# A helical minibinder against a Hyphomicrobiales response regulatory domain

An exposed isoleucine marks this site on a response regulatory domain-containing protein from Hyphomicrobiales. It shares a helix with a leucine, a methionine and a run of glutamates, beside a loop carrying a proline and a phenylalanine.

Target sequence: MIARRVLILEDSLIIAMEAEEILHEIGVDTVEIASNLEQAIAAINADRYDFALLDVNLGEAMSFGFARLLMERGIPFGFVSGYSNTQDFPPDMQDVPLLVKPFDEMAMQHFLGKLFDDK

Starting minibinder, 70 residues: MTEEQRRFLSDLATVVRFRRDRIASFAGEGTGPGLAEARRLSRRLRIALERAAVLFAEIVERHAREAALQ

Modelled complex:
């Protein structure tokens, strides 16, 4: 499946650019970058997204609340984190696909396979 | 150096080290496909660094303007 529009919620410009580059190489048409929760909320209210990447730690805030909003809207998503351990995540989010920083094309493709349950 | 500048450089260093290690790994295979992949990854790293340099200069210039207004 080729996703047309993807949202990245990430406050690190370098990490967001890295993800954007990889997604474009995989064939994603449009990548929107939100650097904070306000921008991310505005983005999903303005457009439709095929999936989202959510950095867990946005500095002063965590992305778990936004993840719940995406669940309500039926938007697929996965987490991006510098840590591979999800034990401290909310119980209903511990099985959400995780992309560990730093990542490459192979890691992203594996993550997307998990996200869309394409085995 | 500001916290914003410090974070930018720290994130950049992490990505650069990761990409350089991958490039070295493919180059070290000593195969045609390995070398071709190392060259592709090297080109992408150069482009990423050029983009990062522009962004960092903008961050530095913005902070200098803000400091000058005080």

The structures here were modelled rather than measured, so every effect on binding is a prediction.

In the starting design, Phe8, Asp11, Leu12 and Val15 of binder helix 1 gathered around that isoleucine, target Ile14, while binder Phe18 lay against the loop. Helix 2 covered target Met17, and arginines from both binder helices paired with the target's acidic side chains.

## 1. Arg22Met

With Arg22Met, the binder was predicted to hold the target less avidly. Arg22, on helix 1, had rested against target Asp104 and formed salt bridges with it and Glu105. Methionine offers length without charge, probably a poor exchange beside carboxylates. The variant could not be placed reliably, and the starting design stayed.

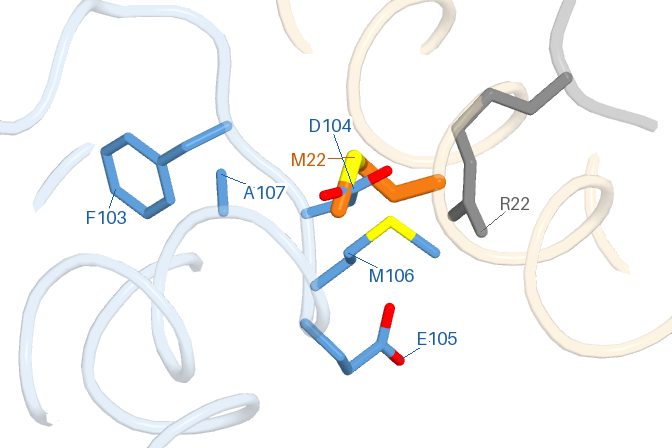
Arg22Met laid onto the earlier design's pose, with the old side chain gray, the new one orange, and target residues, including Asp104 and Glu105, blue. Here and below, any dashes link polar atoms that lie close in one sampled model; the discussion ignores those that don't recur across predictions.

## 2. Arg19His

Between the best design so far and the Arg19His variant, neither emerged as the better predicted binder. On helix 1, salt bridges to target Glu18 and Glu21 gave way to a histidine hydrogen bond with Glu18. Target Glu21 also exchanged binder Arg44 for Arg51, suggesting a charged network able to rearrange. The mutation was not kept.

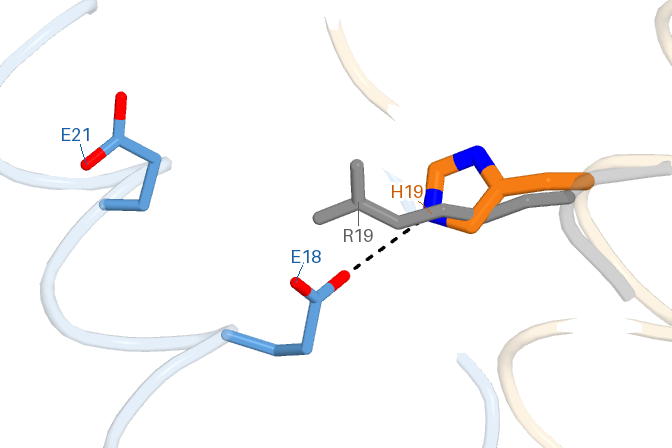
Arg19His with target Glu18 and Glu21.

## 3. Phe18Trp

For the Phe18Trp variant, the computed strength of binding shrank. Phe18 had reached from helix 1 to target Pro102, Phe103 and Asp104, whereas tryptophan yielded no dependable binding geometry. The larger indole may have been too bulky for that loop, and phenylalanine stayed.

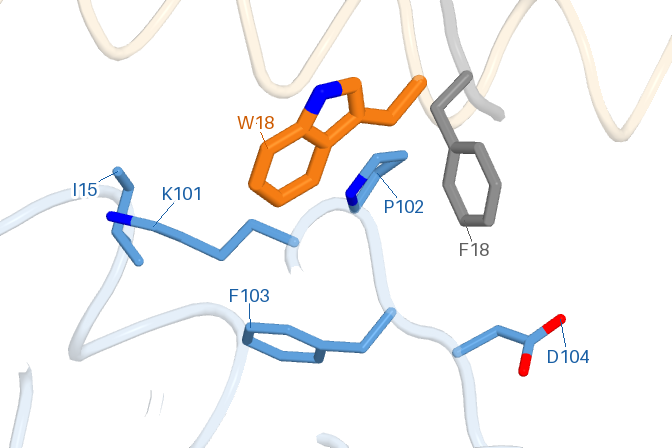
Phe18Trp with target Ile15 and the loop from Lys101 to Asp104.

## 4. Leu55Asn

Applied to this binder, Leu55Asn was predicted to be detrimental to binding. Leu55, on helix 2, had leaned on target Met17; with asparagine, the binder's position became uncertain. An amide gives up favorable contacts with water when it lies against a nonpolar side chain, which may account for the loss. The mutation was dropped.

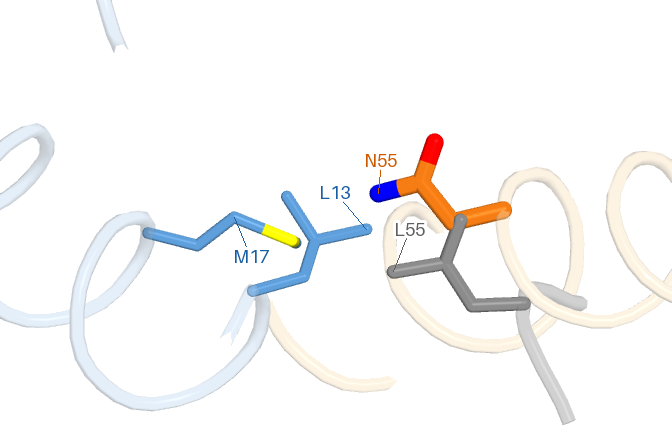
Leu55Asn with target Leu13 and Met17.

## 5. Arg51Tyr

With Arg51Tyr, the binder was expected to bind less tightly. This helix 2 arginine had both lain along target Met17 and paired with Glu20. Tyrosine could plausibly supply the packing but not the charge, although no trustworthy arrangement emerged to confirm that. Arginine was retained.

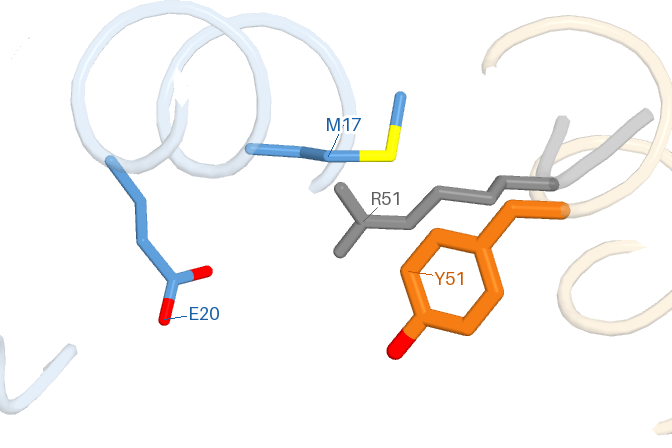
Arg51Tyr with target Met17 and Glu20.

## 6. Leu49Ile

Of the best design so far and the Leu49Ile variant, neither had a clear edge in predicted binding. Position 49 on helix 2 made no consistent contact with the target with either isomer, so there was probably little to disturb. Leucine stayed.

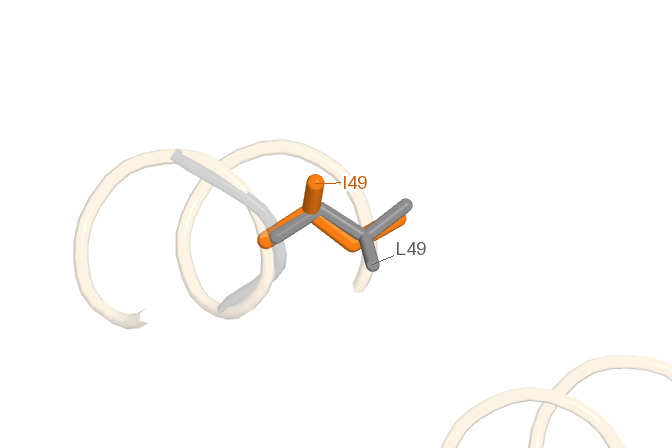
Leu49Ile, with no target residue near enough to be drawn.

## 7. Asp11Leu

For the Asp11Leu variant, modelled binding weakened. The binder's Asp11, on helix 1, had hydrogen-bonded to target Ser12 while touching Ile14. Leucine cannot accept a hydrogen bond, and extra nonpolar surface apparently did not compensate. The variant found no well-defined seat on the target and was set aside.

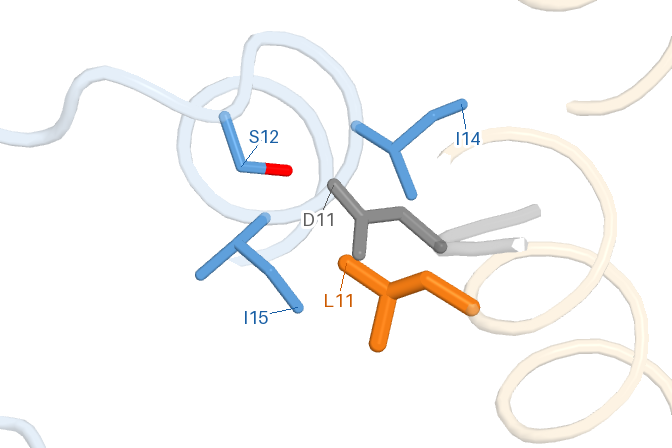
Asp11Leu with target Ser12, Ile14 and Ile15.

## 8. Arg22Ile

In this binder, Arg22Ile was predicted to harm binding. A branched hydrocarbon replaced the arginine that had paired with target Asp104 and Glu105, and the modelled complex became unreliable. As with methionine, the likely trouble was a nonpolar group facing an acidic patch. The starting design remained the best so far.

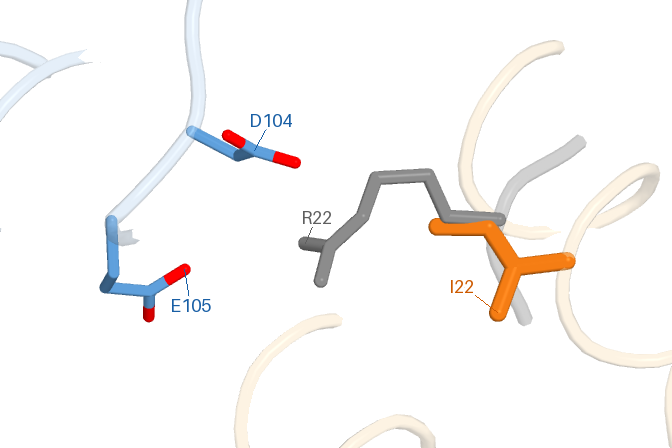
Arg22Ile laid onto the earlier design's pose, with target Asp104 and Glu105.

## 9. Ala52Phe

With Ala52Phe, the binder was predicted to grip the target more avidly. From helix 2, alanine had only grazed target Ile14 and Met17, whereas the phenyl ring settled against both. It probably filled spare room over this hydrophobic patch and shielded it from water. This became the best design so far.

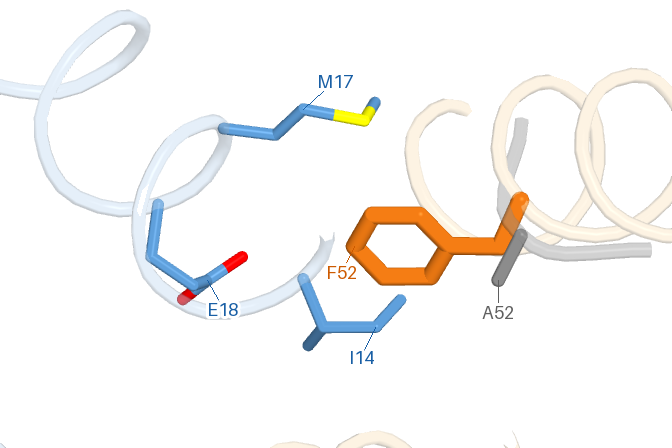
Ala52Phe with target Ile14, Met17 and Glu18.

## 10. Phe8Tyr

Of the best design so far and its Phe8Tyr variant, the former was by far the better predicted binder. Phe8, on helix 1, had sat against target Ile14, and with tyrosine no convincing placement remained. The only addition was a hydroxyl, which may have been crowded or left without a hydrogen-bond partner in these nonpolar surroundings. Phenylalanine stayed.

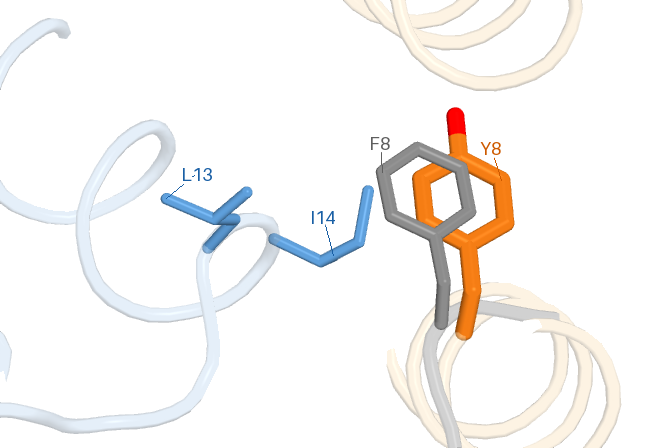
Phe8Tyr with target Leu13 and Ile14.

## 11. Asp11Glu

For the Asp11Glu variant, predicted binding held at about the same strength. Glutamate preserved both the hydrogen bond to target Ser12 and the contact with Ile14. Taken with the leucine result, this suggested that a hydrogen-bond acceptor mattered more here than exact length. Aspartate was carried forward.

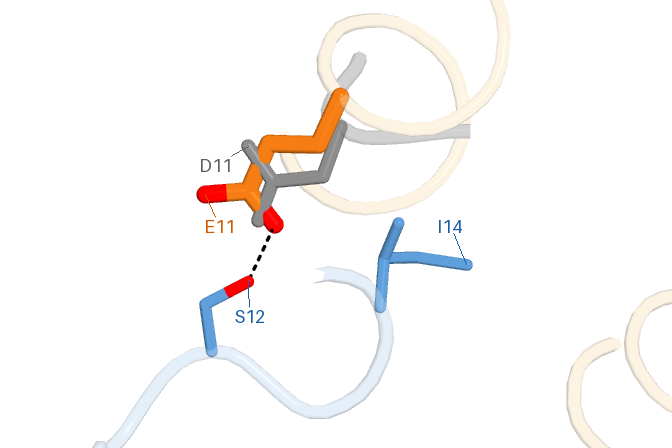
Asp11Glu with target Ser12 and Ile14.

## 12. Arg44His

Applied to the best design so far, Arg44His was computed to be unfavorable for binding. In that design, Arg44 on helix 2 had formed salt bridges with target Glu21 and Glu25 and lain against the latter. Histidine made no lasting contact, presumably because it is shorter and mostly uncharged at neutral pH. Arginine was kept.

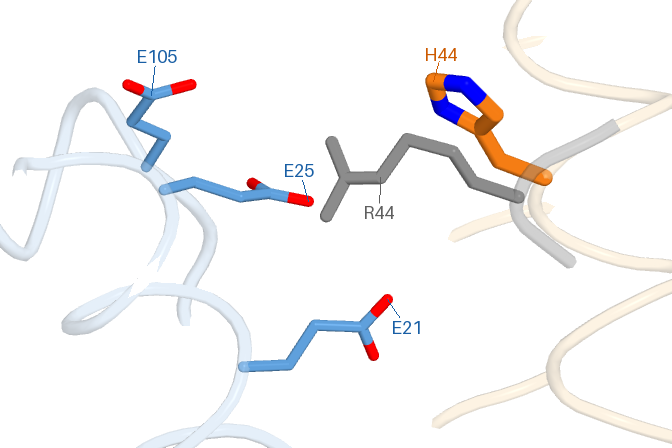
Arg44His with target Glu21, Glu25 and Glu105.

## 13. Leu55Ala

With Leu55Ala, the binder was expected to bind more tightly. In the Phe52 background, Leu55 had touched target Leu13 and Met17; alanine kept only Met17, and binder Arg51 moved its salt bridge from target Glu20 to Glu21.

Reduced contact does not by itself explain a gain. A small nonpolar residue may have let helix 2 settle more comfortably without the polarity of asparagine, though asparagine was tried before Phe52 was present. Leu55Ala joined Ala52Phe in the best design so far.

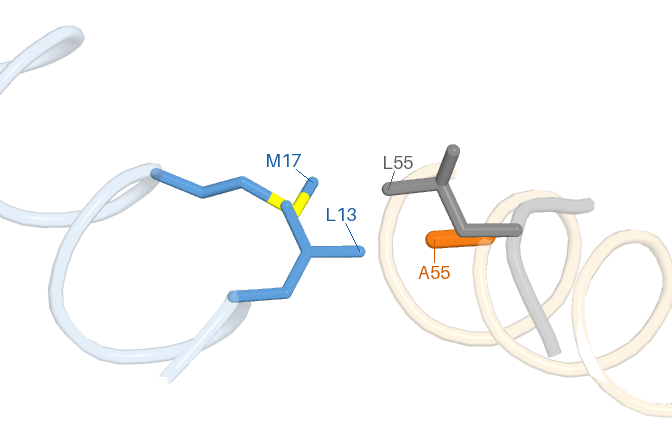
Leu55Ala with target Leu13 and Met17.

## 14. Arg22Gln

Between the best design so far and the Arg22Gln variant, predicted binding favored neither. Glutamine gave up the salt bridges to target Asp104 and Glu105 but hydrogen-bonded to Asp104, while binder Arg51 regained target Glu20. A polar partner for Asp104, which methionine and isoleucine could not provide, may therefore be enough, although those were tried in an earlier background. Arginine stayed.

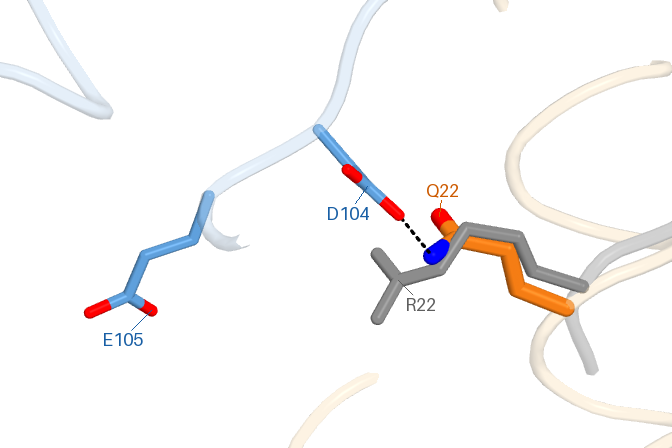
Arg22Gln with target Asp104 and Glu105.

## 15. Ala36Arg

For the Ala36Arg variant, the predicted strength of binding grew. Neither residue at this helix 2 position engaged the target consistently, so direct contact did not explain the result. Elsewhere, binder Arg51 recovered its salt bridge to target Glu20, but that had also happened with Arg22Gln without a net gain. Longer-range attraction to the acidic target is one possibility. The mutation was carried forward.

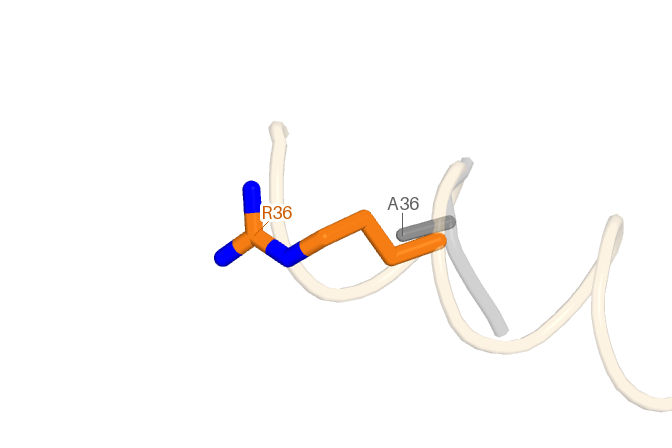
Ala36Arg, with no target residue within drawing distance.

## 16. Phe52Ile

In this binder, Phe52Ile was predicted to be severely detrimental to binding. Isoleucine still met target Ile14 but lost the ring's contact with Met17. Together with the alanine comparison, this suggested that position 52 needed enough reach to cover both; isoleucine's beta branch may also have suited the helix less well. Phenylalanine was retained.

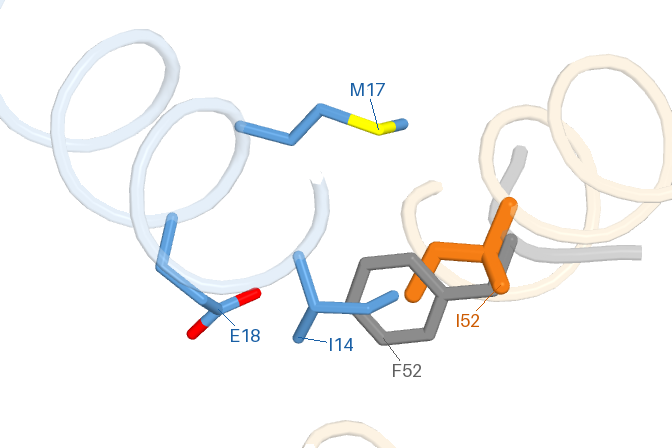
Phe52Ile with target Ile14, Met17 and Glu18.

## 17. Phe18Leu

With Phe18Leu, the binder was modelled as binding far less avidly. Phenylalanine had spanned target Pro102, Phe103 and Asp104, whereas leucine reached only Pro102. Since tryptophan had also fared worse, the loop seemed to prefer a flat ring of just this size. The mutation was not kept.

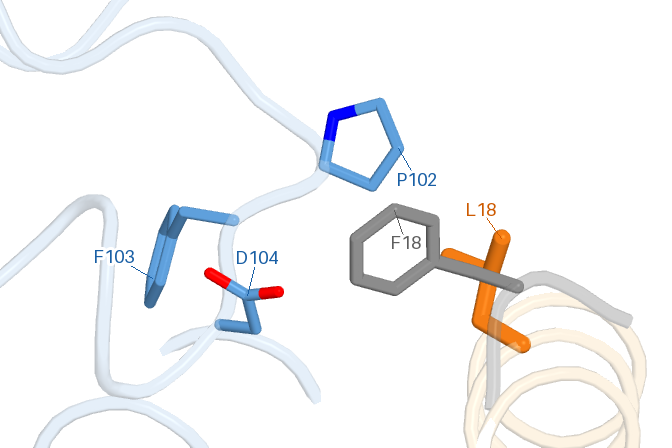
Phe18Leu with target Pro102, Phe103 and Asp104.

## The best design and what this target wants

The best design overall was Ala36Arg+Ala52Phe+Leu55Ala. It ranked far above the start in predicted binding, and its interface was modelled with confidence.

Final sequence: MTEEQRRFLSDLATVVRFRRDRIASFAGEGTGPGLREARRLSRRLRIALERFAVAFAEIVERHAREAALQ

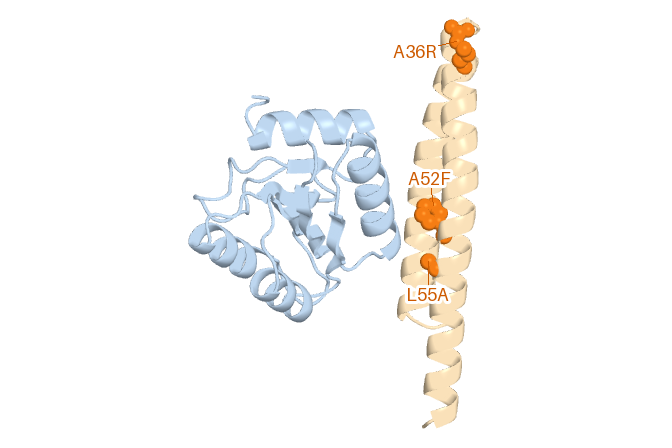
The whole final complex, with the target pale blue, the binder pale orange, and the side chains of Ala36Arg+Ala52Phe+Leu55Ala as orange spheres.

The predictions favor a closely fitted nonpolar center over target Leu13, Ile14 and Met17. On the binder, that means phenylalanine at positions 8 and 52 and, alongside Phe52, a small alanine at 55. Binder Leu12 and Val15 also touched Ile14 but were never varied. Another phenylalanine, at binder position 18, is favored against the target loop from Pro102 to Asp104.

Around that center, the predictions favor polar partners: an aspartate or glutamate at binder position 11 for target Ser12, arginines at 44 and 51 for the target's glutamates, and arginine or glutamine at 22 for target Asp104. Binder position 19 accepted histidine as well as arginine, and arginine at 36 helped without a steady contact of its own.

The binder changes to avoid, on these predictions, are above all tyrosine at 8, leucine at 18 and isoleucine at 52. Also disfavored are tryptophan at 18, nonpolar side chains at 11 or 22, asparagine at 55, histidine at 44 and tyrosine at 51.